A binder for this site on a bacterial ferritin has to serve two kinds of chemistry at once. The surface mixes aspartates, which need charged or polar partners, with tyrosine, alanine and leucine side chains that offer nonpolar contact.

Target sequence: MAVAKQKATLDQKAAELFAENINMMVPYYLMASYAYYKQDDPIFSDDFFDAMAKTMLERWDDIEHMHKVYISKNDLQAGTFLGGYPTRVEGALRSLRSGRSKRT

Starting binder, an 89-residue minibinder: MEEEFKKLVEKIEKEKDPILAKMIAIIAIEIYEEYLEIFKSNAEKLGFSKEDAEEVERSYKESIAKLYKLRRWLTLRIKELEEKLKLNN

A model of the two together, with the target as the first chain:
């Protein structure tokens, strides 16, 4: 991924989505956490993932989502994810990666 | 406990074999997650105030977070070596 034409990464697409709808940070953070902690194969750059956690913590009360309960403020602050994941997160992550084969 | 953790991190960082270093980091994560769970289960019995227990929990989580970052760093180092050896495509 050495070429400058790779500016439209998942980081960039997700940031645009979150600017439009902050609630979407919940499903994406769950997928990103599973990829990072469970699979050791992250979908976001390390800096973007860390920035997501900071933003979610700062704007926690603005976020509304049925799966928010799976995300702990303590974990966001510490940089861990020690709780469980919703049952569909692994499948959602596979679908996301399938649409991004040959990821750059 | 802080001194022991720092020695563990140094051991992982200085290990010349990145596959072995990563195995040590993975084992360390499992051990520290277990320590945290044992502490959480016993904090009231041991007389910790809520505030003191939360501080200990935060300290454990900071250590665990560092170990995950080490695991990530080692994964990237292993991939770099594989690419130099043309083992990855």

The starting binder mainly uses its third helix. At one end of the interface, its Lys61 pairs with the target's Asp75. At the other, its Arg71, Arg72 and Thr75, with Lys22 from the second helix, meet the region around the target's Tyr36, Tyr37 and Asp40. All structures and binding outcomes here are computed, not measured.

## Position 61

Q: Is the Lys61 to Arg variant predicted to bind better or worse than the starting binder?

A: Better. The binder's lysine forms a salt bridge with the target's Asp75 and rests against Ala78 and Leu82. Arginine keeps all of this and also touches the target's Asn74, so its longer reach and broad, flat tip probably cover this patch more fully. This variant becomes the running best.

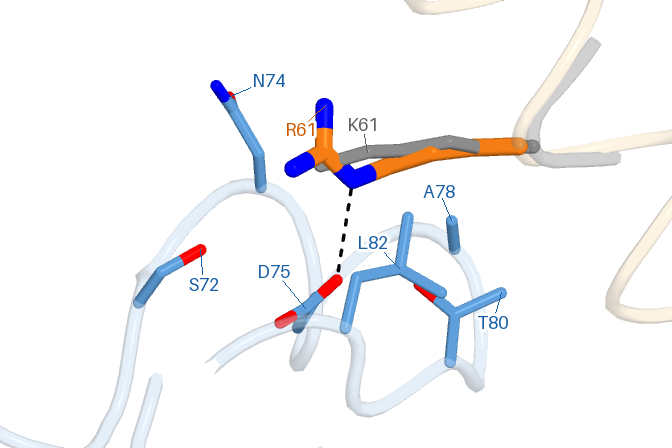
Lys61 to Arg, with the old side chain in gray, the new one in orange and target residues, including Asn74, Asp75, Ala78 and Leu82, in blue. Here and below, any dashes link polar atoms that lie close in one sampled model; the description keeps to bonds found in a majority of the models.

## Positions 33 and 75

Q: In which direction do Glu33 to Asp and Thr75 to Tyr push predicted binding?

A: Sharply downward. In the running best, Glu33 lies against the target's Leu82 and Thr75 hydrogen-bonds to the target's Asp40. The variant cannot be placed reliably, so its new contacts are unknown. Aspartate may be too short or tyrosine too bulky, and either could be responsible.

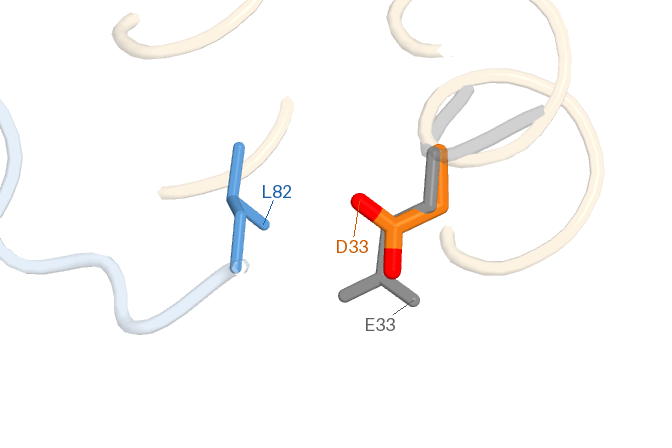
Glu33 to Asp near the target's Leu82, with the variant overlaid on the earlier pose.

## Positions 71 and 72

Q: With Arg71 to Leu and Arg72 to Lys, would the binder be expected to hold the target more firmly?

A: No, far less firmly, and no dependable binding arrangement emerges. The binder's Arg71 hydrogen-bonds to the backbone of the target's Tyr36 and Tyr37 and forms a salt bridge with Asp40, none of which a leucine side chain can do. Arg72 lies against the target's Tyr36 and Pro42 and pairs with Asp46, though it is also near the like-charged Lys7. Lysine keeps the charge but changes the shape, so both substitutions may contribute.

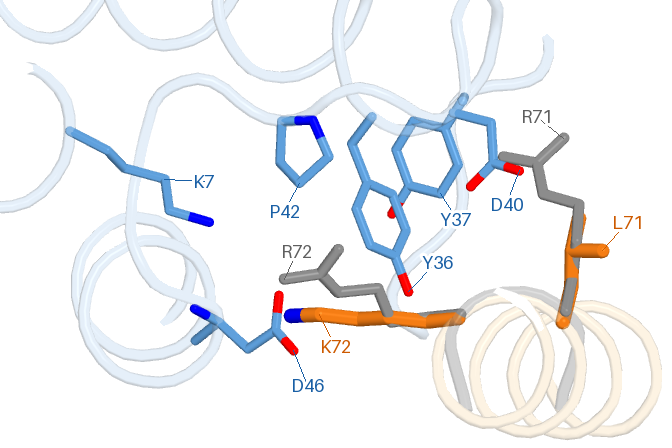
Arg71 to Leu and Arg72 to Lys, overlaid on the earlier pose, near the target's Tyr36, Tyr37, Asp40, Pro42 and Asp46.

## Positions 36, 61, 71 and 72

Q: Do Leu36 to Glu, Arg61 to Ser, Arg71 to Tyr and Arg72 to Ser in the binder favor or disfavor predicted binding?

A: They strongly disfavor it, leaving the binder's placement uncertain. Replacing the arginines removes their salt bridges to the target's Asp75, Asp40 and Asp46. The binder's Leu36, which touches the target's Leu82, also becomes charged. Lost charge pairing is a plausible cause, but no single substitution can be blamed.

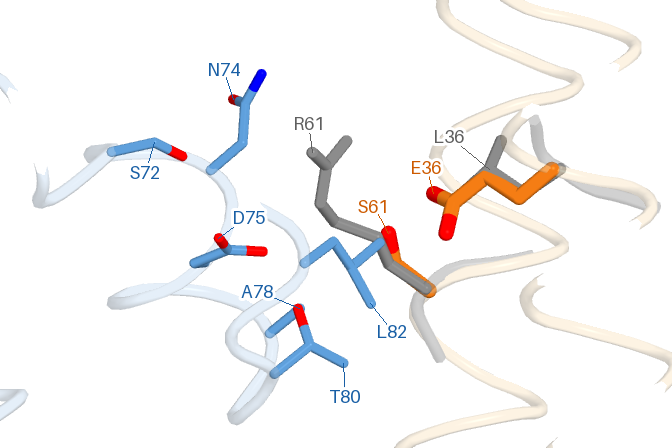
Arg61 to Ser and Leu36 to Glu, overlaid on the earlier pose, near the target's Asn74, Asp75, Ala78 and Leu82.

## Position 62

Q: Is the Glu62 to Lys variant predicted to bind more tightly than the running best?

A: No, much more weakly. Neither side chain makes lasting contact with the target, although neighboring Arg61 loses touch with the target's Leu82. Reversing the charge next to that arginine might disturb it, but the contacts do not account for so large a drop.

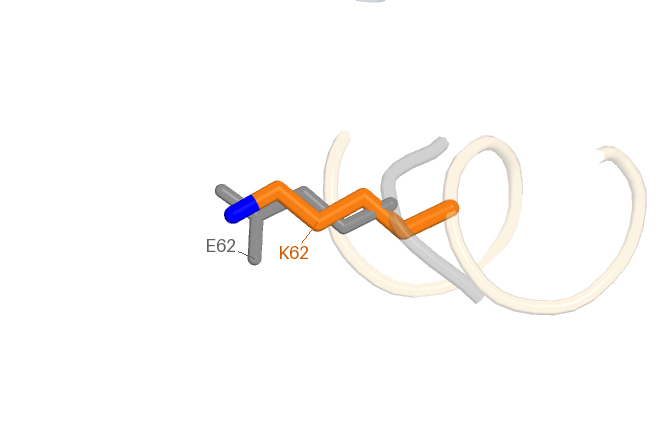
Glu62 to Lys, with no target residue close enough to be drawn.

## Positions 61 and 63

Q: Does a variant with Arg61 to Leu and Ser63 to Arg bind better or worse in the prediction?

A: Far worse, with no trustworthy pose. Leucine could in principle suit the target's Ala78 and Leu82, but it cannot replace the salt bridge to Asp75. The binder's Ser63 has no regular target partner, and an arginine there evidently does not rescue the variant.

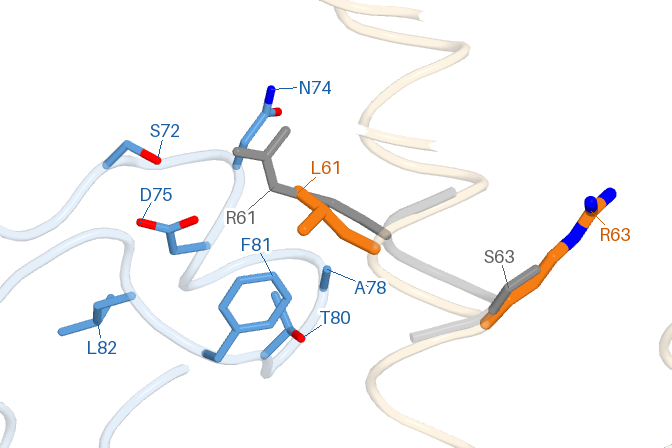
Arg61 to Leu and Ser63 to Arg, near the target's Asp75, Ala78, Phe81 and Leu82.

## Positions 61 and 76

Q: Which way do Arg61 to Lys and Leu76 to Glu move predicted binding?

A: Steeply downward, and the binder shifts on the target. Lys61 keeps the salt bridge to the target's Asp75 but trades Asn74, Ala78 and Leu82 for Thr80 and Phe81. The binder's Ile64 and Tyr68 also meet the target's Phe81, while Arg72 leaves the target's Asp46 and bonds to the backbone of Asp40.

The binder's Leu76 only grazes the target's Asp46, and glutamate makes no lasting contact. Repulsion between these acids may drive the shift, since the starting binder has Lys61 without this rearrangement.

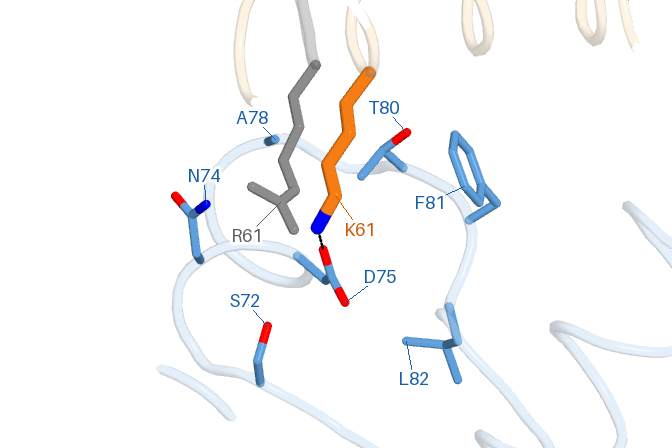
Arg61 to Lys, near the target's Asp75, Thr80, Phe81 and Leu82.

## Positions 22, 33, 61 and 72

Q: Would Lys22 to Leu, Glu33 to Arg, Arg61 to Ile and Arg72 to Leu give a firmer predicted hold?

A: No, a far looser one, with no reliable placement. Nonpolar side chains replace the binder's partners for the target's Asp40, Asp75 and Asp46, which probably leaves those acids poorly satisfied. Any effect of Arg33, where glutamate touches the target's Leu82, is hidden among these changes.

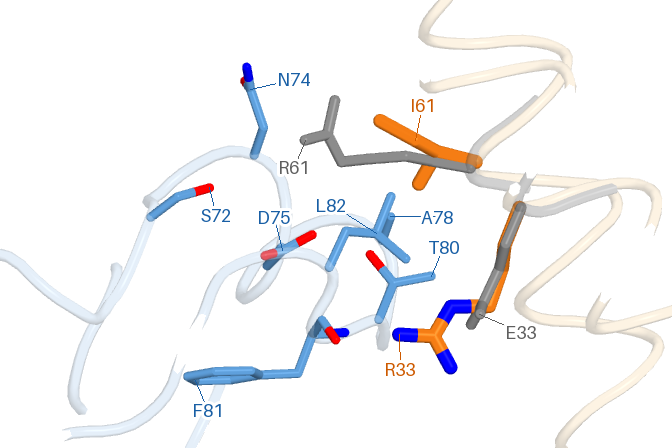
Arg61 to Ile and Glu33 to Arg, overlaid on the earlier pose, near the target's Asp75, Ala78 and Leu82.

## Positions 26, 38, 61 and 62

Q: Do Ile26 to Glu, Ile38 to Leu, Arg61 to Lys and Glu62 to Ile favor predicted binding?

A: They disfavor it heavily, and the pose is unresolved. Of the original side chains, only Arg61 consistently touches the target, around Asp75. Lysine there is compatible with a defined pose in the starting binder, so the other substitutions probably contribute, perhaps by disturbing the binder's own helices. The contacts do not settle this.

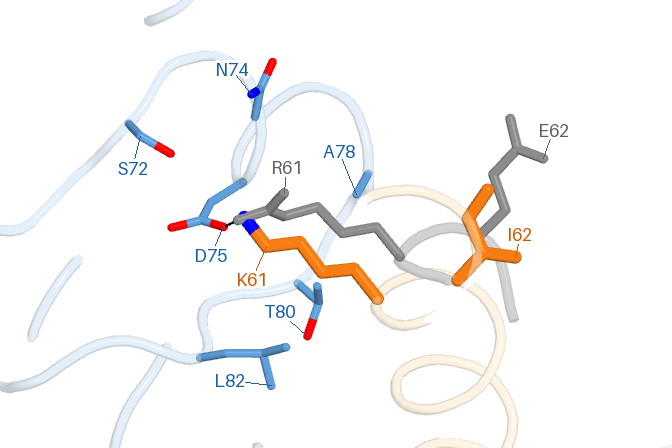
Arg61 to Lys and Glu62 to Ile, near the target's Asn74, Asp75, Ala78 and Leu82.

## Positions 61 and 72

Q: With Arg61 to Lys and Arg72 to Lys, is modelled binding tighter than for the running best?

A: No, it is much weaker, and the binder finds no convincing position, even though both charges are kept. This sequence is simply the starting binder with Lys72, which points to that substitution as the cause of the lost pose. Arginine's flat tip may fit the target's Tyr36, Pro42 and nearby acids in a way that lysine cannot.

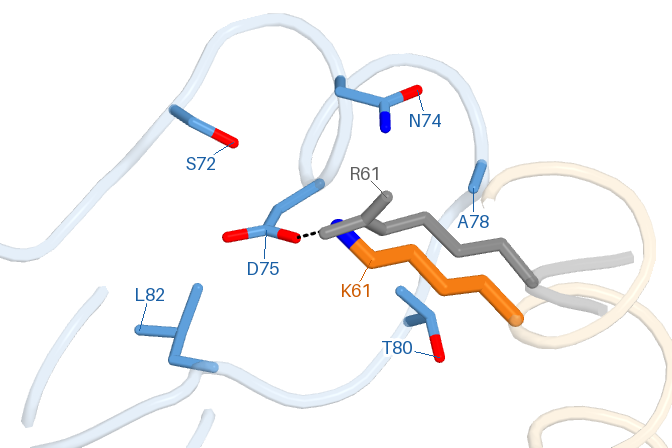
Arg61 to Lys, near the target's Asn74, Asp75, Ala78 and Leu82.

## Positions 33 and 58

Q: Is a variant with Glu33 to Lys and Arg58 to Tyr expected to bind better or worse?

A: Better. The binder's Arg58 has no consistent target contact, whereas tyrosine lies against the target's Gln77 and Ala78 and hydrogen-bonds to the Gln77 backbone. Lys33 touches the target's Leu82 as glutamate does, and its positive charge may suit this aspartate-rich site. The ring's added contact is an appealing explanation, but neither substitution is tested alone. Both enter the running best.

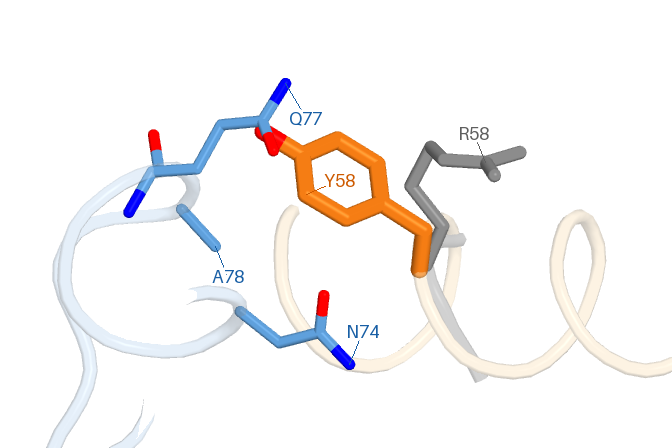
Arg58 to Tyr, near the target's Asn74, Gln77 and Ala78.

## Positions 15, 23, 35 and 62

Q: In which direction do Glu15 to Ile, Met23 to Leu, Tyr35 to Lys and Glu62 to Lys push predicted binding?

A: Upward. Binder positions 15, 23 and 35 have no lasting target contact before or after, but Lys62 now reaches the target's Ala78. Arg61 gains a hydrogen bond to the target's Thr80, and Arg72 swaps the target's Asp46 for a salt bridge and a backbone hydrogen bond with Asp40. Tyr58 loses its hydrogen bond to the target's Gln77.

Glu62 to Lys alone lowers predicted binding in the earlier background, so its effect may depend on its neighbors, or the other substitutions may supply the gain. All four enter the running best.

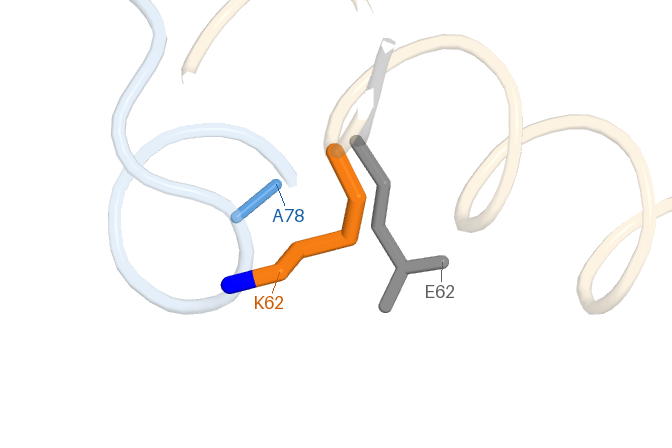
Glu62 to Lys, near the target's Ala78.

## Positions 41 and 61

Q: Would Ser41 to Ala and Arg61 to Lys make the modelled hold firmer?

A: No, less firm. Binder position 41 stays clear of the target with either side chain. Lys61 keeps the target's Asp75, Ala78 and Leu82 and hydrogen-bonds to Asn74, but lacks arginine's bond to Thr80, which the binder's Ile64 also stops touching. Arg72 returns from the target's Asp40 to Asp46, and Tyr58 regains its bond to the target's Gln77. These exchanges apparently fail to cover the losses.

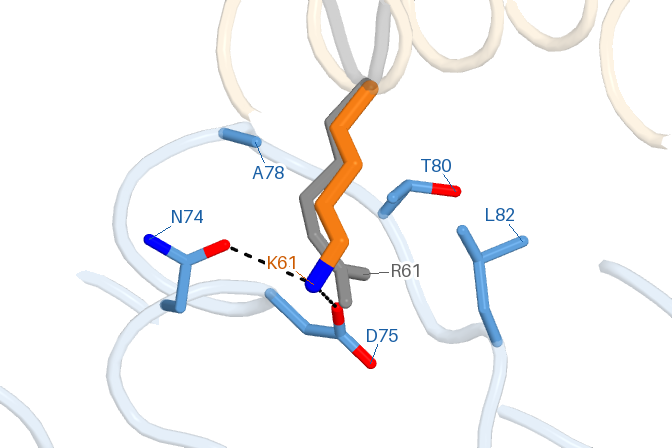
Arg61 to Lys, near the target's Asn74, Asp75, Ala78, Thr80 and Leu82.

## Position 61 alone

Q: Does Arg61 to Lys by itself favor or disfavor predicted binding?

A: It disfavors it. Lysine again pairs with the target's Asp75 and bonds to Asn74, and Tyr58 recovers its bond to the target's Gln77, but both position 61 and Ile64 lose the target's Thr80. The previous variant's drop therefore needs neither Ala41 nor the Arg72 switch. As in the first variant, arginine seems to offer reach and contact beyond its charge.

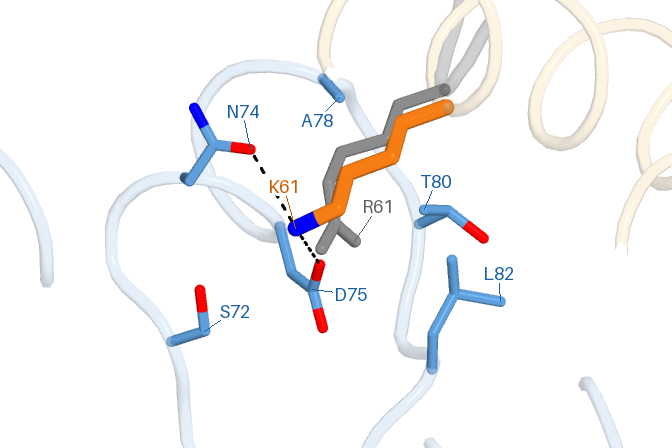
Arg61 to Lys, near the target's Asp75, Ala78, Thr80 and Leu82.

## Positions 33 and 72

Q: Is the variant with Lys33 to Ile and Arg72 to Ala predicted to bind more tightly?

A: No, far more weakly, with no dependable pose. Alanine cannot form Arg72's bonds with the target's Asp40 and is probably too small to cover Tyr36 and Pro42. Isoleucine, short and branched, may also miss the target's Leu82, which Lys33 touches.

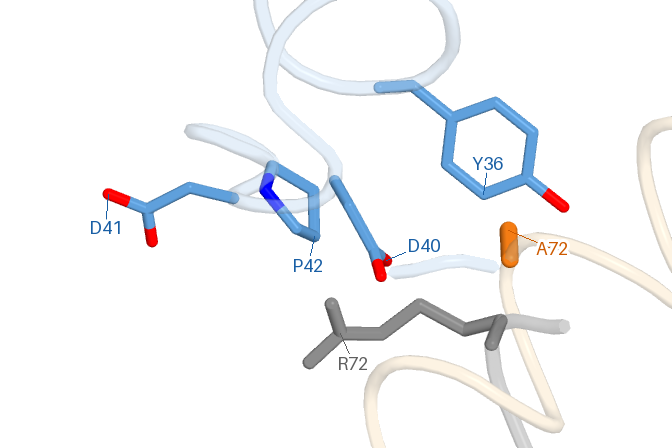
Arg72 to Ala, overlaid on the earlier pose, near the target's Tyr36, Asp40 and Pro42.

## Positions 33 and 72 again

Q: Do Lys33 to Arg and Arg72 to Gln make predicted binding better or worse?

A: Worse. Arg33 keeps contact with the target's Leu82 and adds a hydrogen bond to its backbone, and the binder's Tyr68 picks up the target's Tyr36. Gln72 still touches Tyr36 and hydrogen-bonds to the target's Asp46, but gives up Pro42 and Asp40. That loss probably outweighs the gains, although the substitutions are not tested separately.

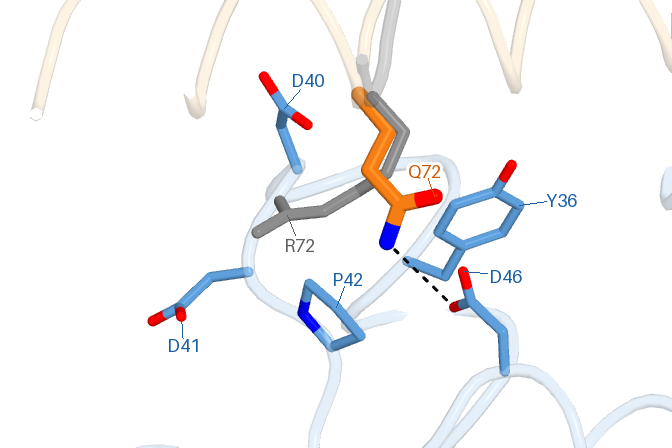
Arg72 to Gln, near the target's Tyr36, Asp40, Pro42 and Asp46.

## What the target wants

The best design overall is the twelfth variant, with a confidently modelled interface and far better predicted binding than the start. It carries Glu15 to Ile, Met23 to Leu, Glu33 to Lys, Tyr35 to Lys, Arg58 to Tyr, Lys61 to Arg and Glu62 to Lys.

Final binder: MEEEFKKLVEKIEKIKDPILAKLIAIIAIEIYKEKLEIFKSNAEKLGFSKEDAEEVEYSYRKSIAKLYKLRRWLTLRIKELEEKLKLNN

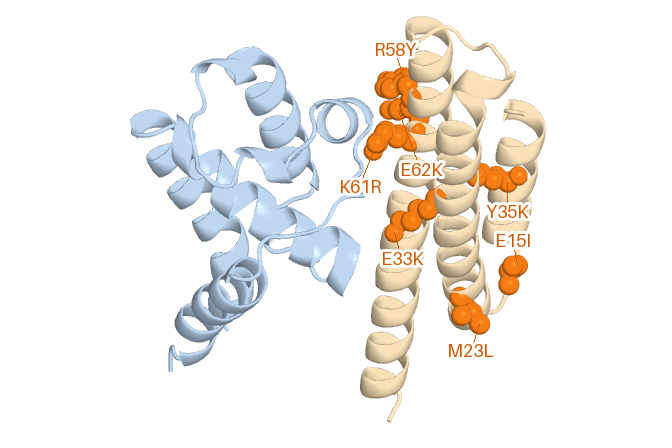
The whole final complex, with the target in pale blue, the binder in pale orange and side chains that differ from the start as orange spheres.

The predictions favor a binder that meets the target's acids with arginines at both ends of the interface. The clearest case is Arg61, which pairs with the target's Asp75, reaches Thr80 and outperforms lysine in direct comparisons. At the other end, the binder's Arg71 and Arg72 engage the target's Tyr36, Tyr37 and Asp40, with Lys22 and Thr75 also bonding to Asp40. Every variant replacing one of these four fares worse, though always alongside other substitutions.

The favored design also covers the target's Gln77 to Leu82 stretch with a ring at binder position 58, compact nonpolar Ile64 and Ala65, and long side chains at 33 and 62, while its Tyr68 rests against the target's Tyr37. Lys62 appears to depend on context. The predictions argue against stripping the charges that face the aspartates, treating lysine as equivalent to arginine at 61 or 72, and, more tentatively, placing an acid at binder position 76 near the target's Asp46.